# Nanobody mutations against a DUF6974 domain-containing protein

This site posed a mixed chemical problem. A binder had to cover aromatic and aliphatic side chains on helices and strands, accommodate the charged groups among them, and offer hydrogen bonds to the backbone of a glycine-containing loop. The target was a DUF6974 domain-containing protein from Alphaproteobacteria, and the binder was a nanobody. All structures and binding changes here were predicted by a computational model, not measured.

Target sequence: MASNTGFTNVSVQKFASEGDLALFERNWSEHRELVLRKLGEKGLVGFTAHQVWNQDENLTRMYIFEYESPEAVKACIPVWKELETAIFGGIAMKLTAYRGVTVESWKRD

Starting nanobody: QVQLQESGGGLVQPGGSLRLSCAASGFTFSDRNMYWVRQAPEKGLEWVSTINNRGTSTYYKDSVKGRFTVSRDNAKNTLYLQMNSLKPEDAAQYYCATSLGFFLGLFYRGQGTQVTVSS

Here is the predicted structure of the unmutated complex.
Amino acid sequence: MASNTGFTNVSVQKFASEGDLALFERNWSEHRELVLRKLGEKGLVGFTAHQVWNQDENLTRMYIFEYESPEAVKACIPVWKELETAIFGGIAMKLTAYRGVTVESWKRD
Amino acid sequence: QVQLQESGGGLVQPGGSLRLSCAASGFTFSDRNMYWVRQAPEKGLEWVSTINNRGTSTYYKDSVKGRFTVSRDNAKNTLYLQMNSLKPEDAAQYYCATSLGFFLGLFYRGQGTQVTVSS
Repeated sequence: MASNTGFTNVSVQKFASEGDLALFERNWSEHRELVLRKLGEKGLVGFTAHQVWNQDENLTRMYIFEYESPEAVKACIPVWKELETAIFGGIAMKLTAYRGVTVESWKRD
Repeated sequence: QVQLQESGGGLVQPGGSLRLSCAASGFTFSDRNMYWVRQAPEKGLEWVSTINNRGTSTYYKDSVKGRFTVSRDNAKNTLYLQMNSLKPEDAAQYYCATSLGFFLGLFYRGQGTQVTVSS
């Protein structure tokens, strides 16, 4: 649990085709280490990637980014802008994104 | 500075057609995936269509598939939406958009153009 107000970004992506999904996953794999390191320097504290199993056609993915604060999200915007084309270029998909401040949390331990 | 200007909206009867245009400037248009979104009164923004930066892959909301066609002309920095077989539920303010932070859901959009469908 962060010592500050945590902030979560959930990105749900539905890809237009298996080809669009495959291209995204290749681009993400190529850039994720650099992206996560740069974001971590500016306040990203967690990342998880999920296959979504309750949607038809297995073309939906869910990405969860945990930030230490809303200010950290703002500090990360330039990183996202810099890498937009490298990660997402050539890909047709639909995005649904949610962002919110943590108001309650629990972890076993 | 990113600028997006939509045009081509108007009043049309059910079953009619309209072609929307979006003139883009202030960024390298041919590098950007582009989106059409719309907003009806008292409703949130609704995604309509996506086209990738090269124009080789497209994606549509189910209710418009087969009726709407998104296209782009990268030489003219222009995005298009051909809307056929228009229905009353398609009436909305239509916006073109491009991402400023895709995973964050941060999009720049223009002022929009109004599509009205009335019998």

Numbering is sequential along each chain and follows no antibody scheme. Each candidate was made from and compared with the reference, the best design up to that point, beginning with the starting nanobody.

## G105L

G105 in the nanobody's CDR3 only grazed target L95, A97 and R99. With leucine there, the candidate was far less likely to bind, by the model, and was dropped. It had no reliable pose. Leucine may have been too bulky, or the loop may have needed glycine's flexibility.

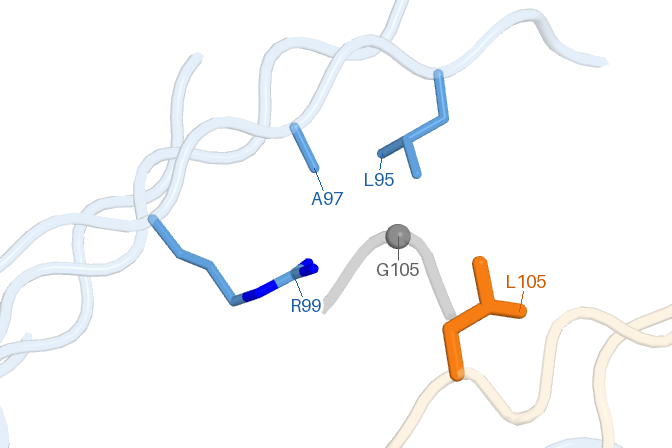
G105L laid onto the reference pose near target L95, A97 and R99, with the old residue gray, the new one orange and target residues blue. Only one of the repeated predictions is pictured each time, with dashes for its possible hydrogen bonds; a bond that most other predictions lack is treated as absent in the text.

## N52L

In CDR2, N52 hydrogen-bonded to the backbone of target G90 and lay against G90 and I91. Leucine was expected to hurt badly, so asparagine stayed. The candidate could not be placed confidently. Leucine is similar in size but lacks the amide, making a lost hydrogen bond a plausible cause.

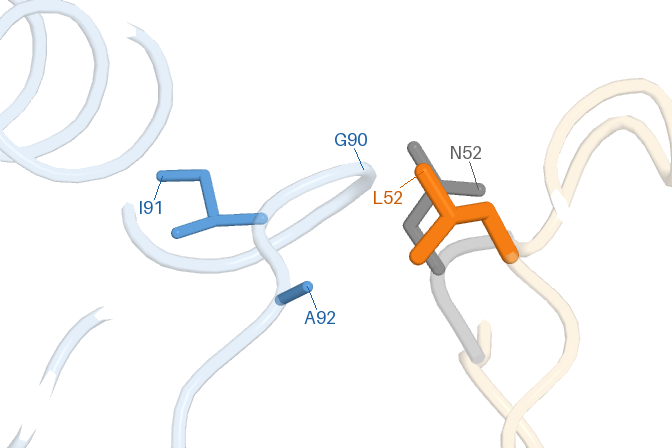
N52L beside target G90, I91 and A92.

## D31E and N53R

D31 in CDR1 made a backbone hydrogen bond to target T85, while N53 in CDR2 touched target G89 and bonded to the G90 backbone. The modelled interface deteriorated, and neither mutation was kept. E31 barely reached T85, and R53 rested on both glycines without the hydrogen bond. Either loss could have contributed.

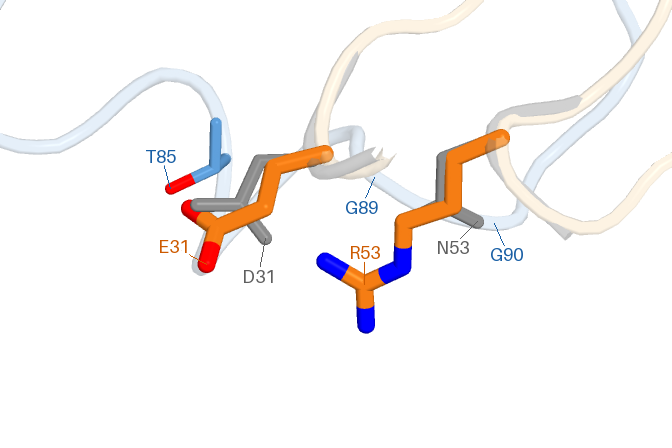
N53R and D31E with target T85, G89 and G90.

## D31H and S99R

This candidate changed D31, with its backbone bond to target T85, and CDR3's S99, which hydrogen-bonded to target E84. By the model, binding became much less likely, and the reference stood. No dependable pose emerged. Arginine can pair with glutamate but may not have fitted in serine's space, though the two mutations' effects were not separated.

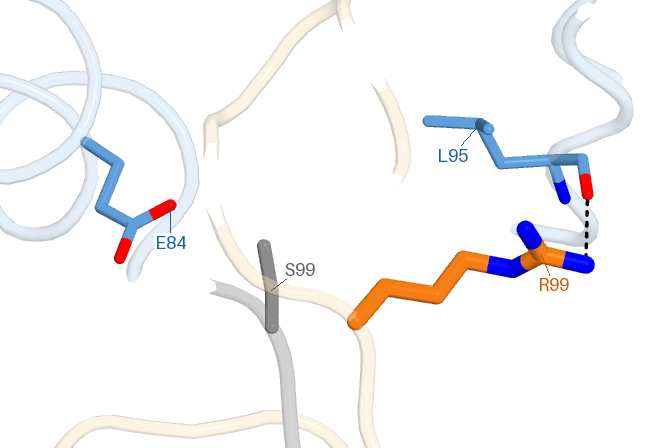
S99R near target E84 and L95.

## N53Q

Glutamine lengthened nanobody N53, which contacted target G89 and bonded to the G90 backbone, by one methylene. The mutation was expected to hurt severely and was rejected. Its pose was too uncertain to show contacts. The shorter amide may have suited this target loop better.

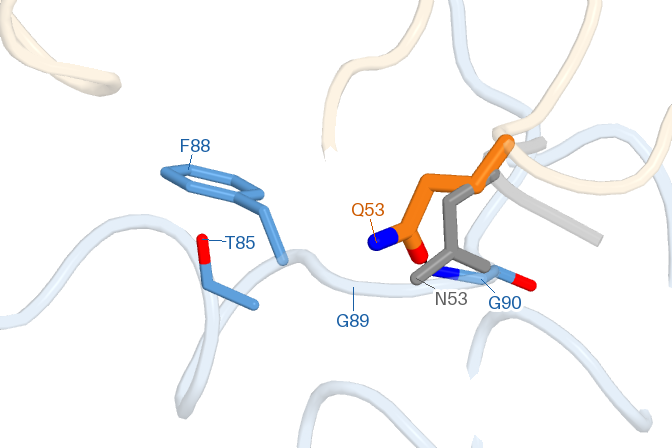
N53Q with target T85, F88, G89 and G90.

## S57N

The hydrogen bond from S57 in CDR2 went to target D20. Asparagine made the nanobody far less likely to bind, by the model, so serine remained. Without a trustworthy pose the cause was unclear, but a larger amide might not reproduce the small hydroxyl's bonding geometry.

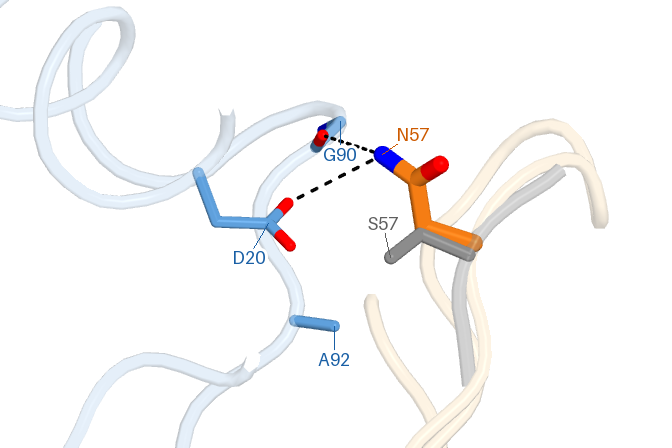
S57N near target D20, G90 and A92.

## F102Q

F102 in CDR3 packed against target Q13, F88, M93 and L95 and made a backbone hydrogen bond to E84. With glutamine, the modelled interface improved, and this candidate became the reference. Q102 kept all those contacts except Q13, while nanobody L104 lost touch with target V73. The gain therefore did not come from added contacts. A slimmer, polar side chain may have sat more comfortably beside the charged E84.

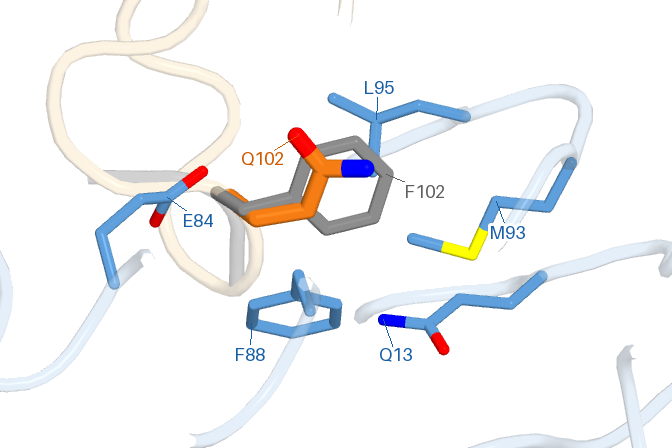
F102Q among target Q13, E84, F88, M93 and L95.

## Y59W

CDR2's Y59 lay across target K14, F15, A16, M93 and K94. The modelled interface deteriorated sharply with tryptophan, and tyrosine was retained. W59 touched the same residues, so the contacts did not explain the result. The larger ring may have fitted that surface less well.

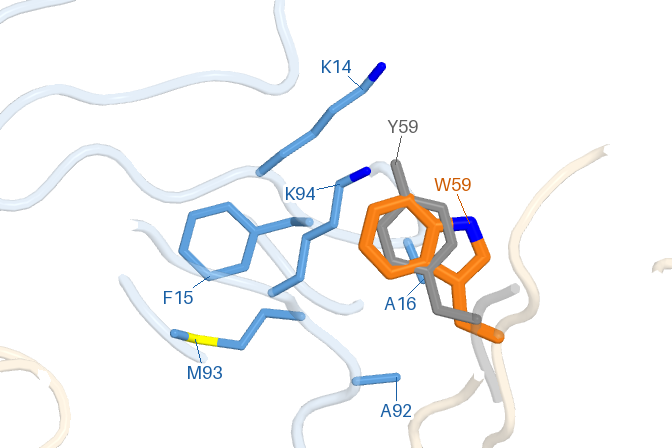
Y59W against target K14, F15, A16, A92, M93 and K94.

## Q102I

Isoleucine replaced nanobody Q102, which touched target F88, M93 and L95 and bonded through its backbone to E84. This was expected to hurt, and glutamine stayed. I102 preserved those interactions and also packed against E84. As with phenylalanine, a nonpolar group near the carboxylate may have been unfavorable.

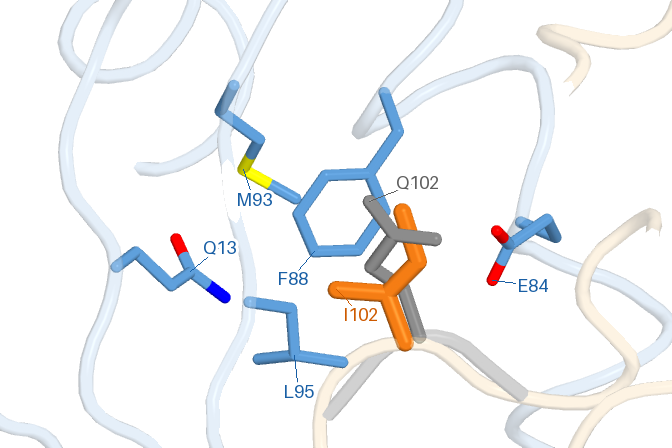
Q102I with target Q13, E84, F88, M93 and L95.

## G101H

G101 in CDR3 made only glancing contact with target W80 and E84. The histidine candidate was less likely to bind, by the model, and was set aside. H101 packed against W80 and hydrogen-bonded to it, while nanobody D31 and L104 gained packing with target T85 and V73, respectively. However, nanobody Q102 lost target L95, and L106 lost target I77. Making room for the ring may have cost more than its contacts returned.

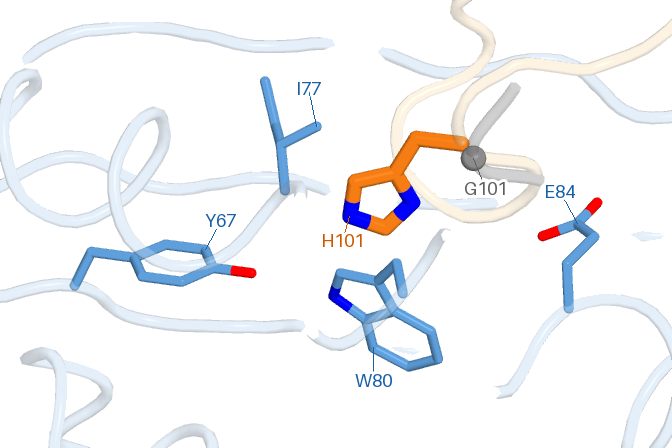
G101H near target Y67, I77, W80 and E84.

## R54M and L100N

In the reference, R54 in CDR2 brushed target G90, and L100 in CDR3 lightly touched target K81. Together the mutations were expected to hurt greatly, and both were discarded. No pose was predicted with confidence, and such light contacts offered little explanation. The changes in charge and polarity might have disturbed the nanobody's own loops.

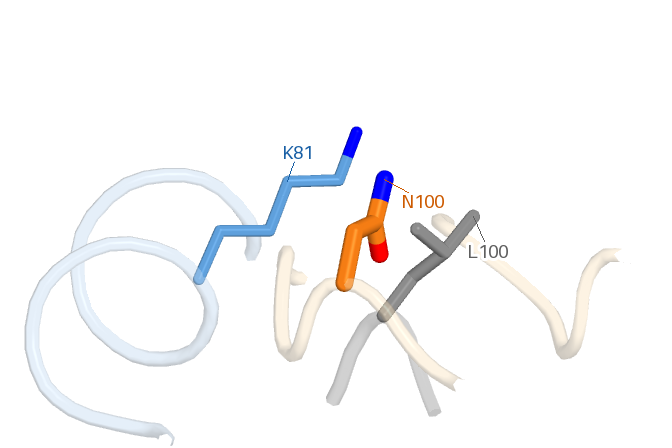
L100N laid onto the reference pose beside target K81.

## Q102T

Threonine took the place of nanobody Q102, with its backbone bond to target E84 and its packing against F88, M93 and L95. The candidate was more likely to bind, by the model, and took over as the reference. T102 retained those interactions and added a side-chain hydrogen bond to E84. Threonine branches like isoleucine but carries a hydroxyl, which probably let it satisfy the carboxylate while still touching the hydrophobic residues.

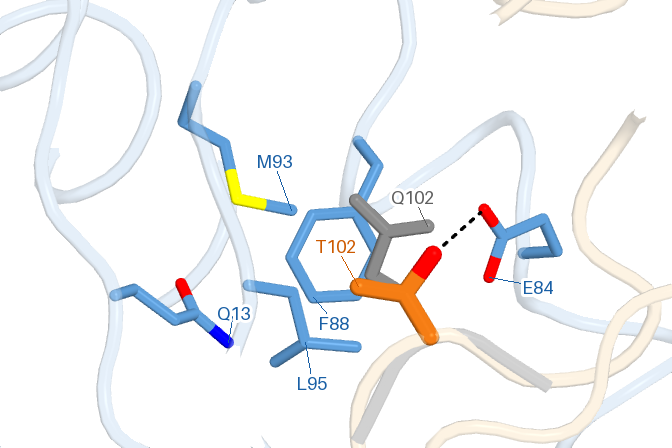
Q102T among target Q13, E84, F88, M93 and L95.

## D31H and T102F

Nanobody D31 had its backbone bond to target T85, and T102 bonded to target E84 while touching F88, M93 and L95. With both replaced, the modelled interface deteriorated greatly, leaving the reference unchanged. Both backbone bonds survived, and F102 added target Q13 to its packing but lacked the side-chain bond to E84. Nanobody L104 traded target I77 for N9 and V73. Losing the hydroxyl was a likely cost, though H31 may also have contributed.

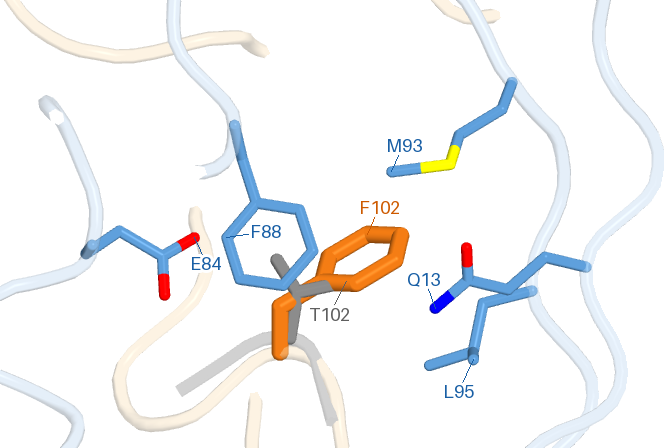
T102F with target Q13, E84, F88, M93 and L95.

## D31P and F103Y

F103 in CDR3 sat among target F24, W28, Y63, F65, W80 and F88, with a backbone hydrogen bond to N9. It was mutated along with nanobody D31, the backbone partner of target T85. By the model, this candidate was far less likely to bind, and it was not kept. Its placement was unreliable. Tyrosine may have buried an unpaired hydroxyl in the aromatic pocket, or proline may have distorted CDR1.

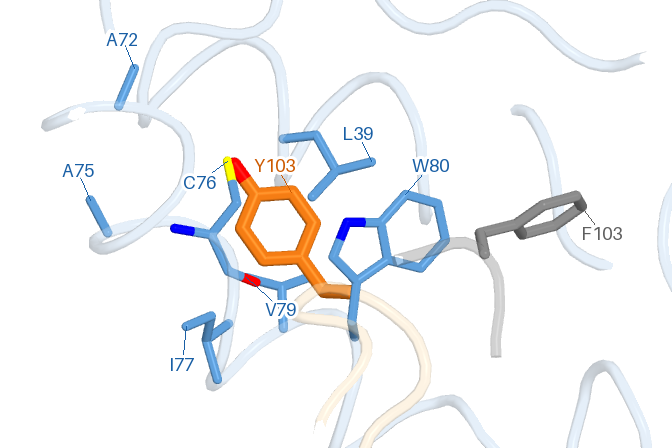
F103Y laid onto the reference pose, with target L39, A72, A75, C76, I77, V79 and W80.

## D31E

Here nanobody D31, bonded through its backbone to target T85, was changed alone. Glutamate was expected to make little difference, and the reference was retained. E31 only skimmed T85, suggesting that the bond mattered little. That pointed to N53R as the likelier liability in the earlier pair, although the reference had since changed.

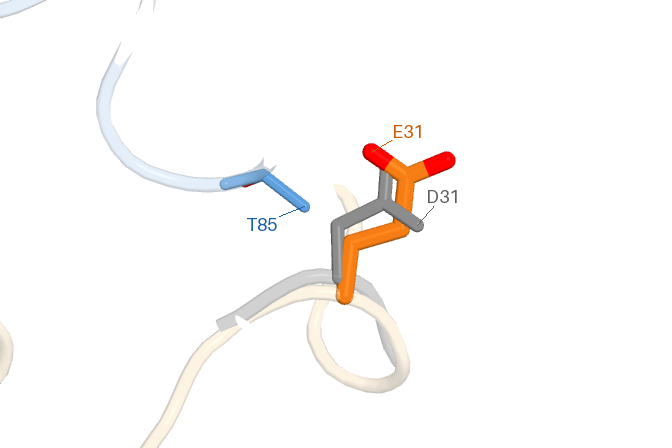
D31E beside target T85.

## L100F and G101A

In CDR3, L100 rested against target K81, and G101 scarcely touched target W80 and E84. The modelled interface improved, and both mutations passed into the reference. F100 stayed on K81, and A101 packed against W80. Nanobody Y108 gained a hydrogen bond to K81, and L104 exchanged target I77 for N9 and V73. The bonds from nanobody D31 to target T85 and from nanobody S99 to E84 disappeared. Alanine may have filled a gap too small for histidine, and phenylalanine may have covered the lysine's aliphatic chain better, but neither was tested alone.

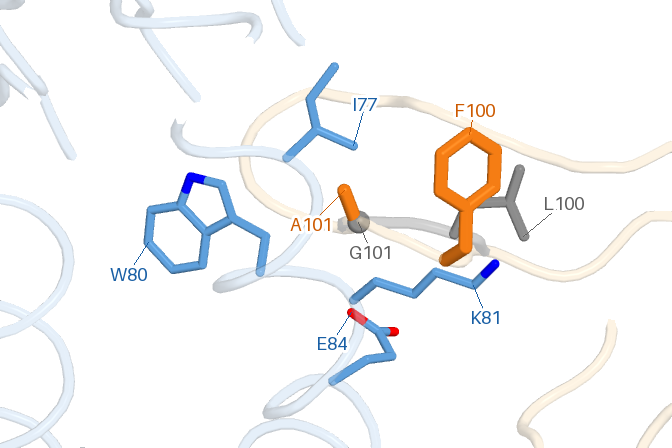
L100F and G101A with target I77, W80, K81 and E84.

## N53Q and G105T

Nanobody N53 touched target G89 and bonded to the G90 backbone, while G105 lay just within reach of target L95, A97 and R99. The pair of mutations was expected to hurt and was not adopted. Q53 kept the bond and packed against both glycines, and T105 met A97. Hydrogen bonds formed from nanobody N33, S99 and F103 to target G90, E84 and S11, respectively. However, nanobody F103, L104 and F107 lost their respective packing with target Q13, N9 and L95. Poorer seating of CDR3 may have outweighed the new bonds, with neither mutation clearly responsible.

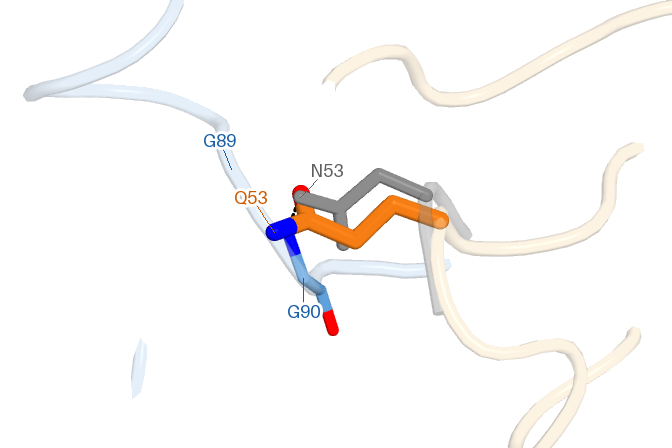
N53Q beside target G89 and G90.

## The resulting design

The best design carried L100F, G101A and F102T relative to the start. By the model, it was far more likely to bind than the starting nanobody, and its interface was predicted with confidence.

Final nanobody: QVQLQESGGGLVQPGGSLRLSCAASGFTFSDRNMYWVRQAPEKGLEWVSTINNRGTSTYYKDSVKGRFTVSRDNAKNTLYLQMNSLKPEDAAQYYCATSFATFLGLFYRGQGTQVTVSS

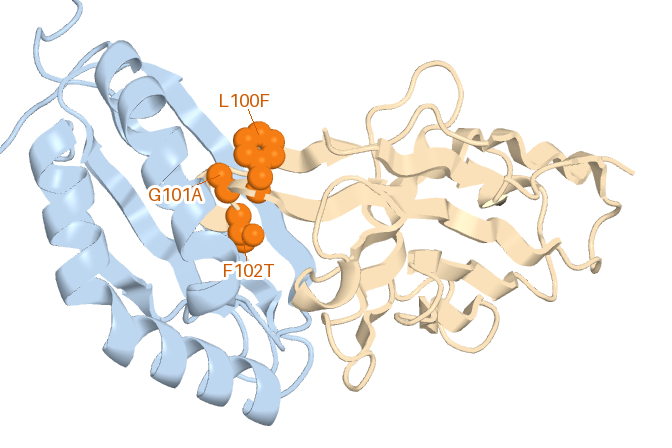
The whole final complex, with the target pale blue, the nanobody pale orange and the side chains that differ from the start as orange spheres.

## What this target wanted from a binder

The predictions favored a largely hydrophobic CDR3, with F103 in the target's aromatic pocket and L104, L106 and F107 covering nearby nonpolar surface. Nanobody position 102 did best with threonine, which both packed and bonded to target E84, followed by glutamine, with isoleucine and phenylalanine behind. Phenylalanine at 100 and a small alanine at 101 were favored as a pair, against target K81 and W80.

Outside CDR3, the favored design used short polar side chains. Nanobody N33, T50, N52 and N53 bonded to the target backbone between F88 and M93, and S57 bonded to target D20. Nanobody Y59 and framework W47 provided packing around target K94.

The predictions argued against enlarging nanobody positions 53, 57 and 59, removing the amide at 52, or placing bulky residues at 101 and 105. S99R and F103Y were disfavored too, though only tested alongside other mutations. Extra contacts alone were a poor guide, especially when they displaced existing CDR3 packing.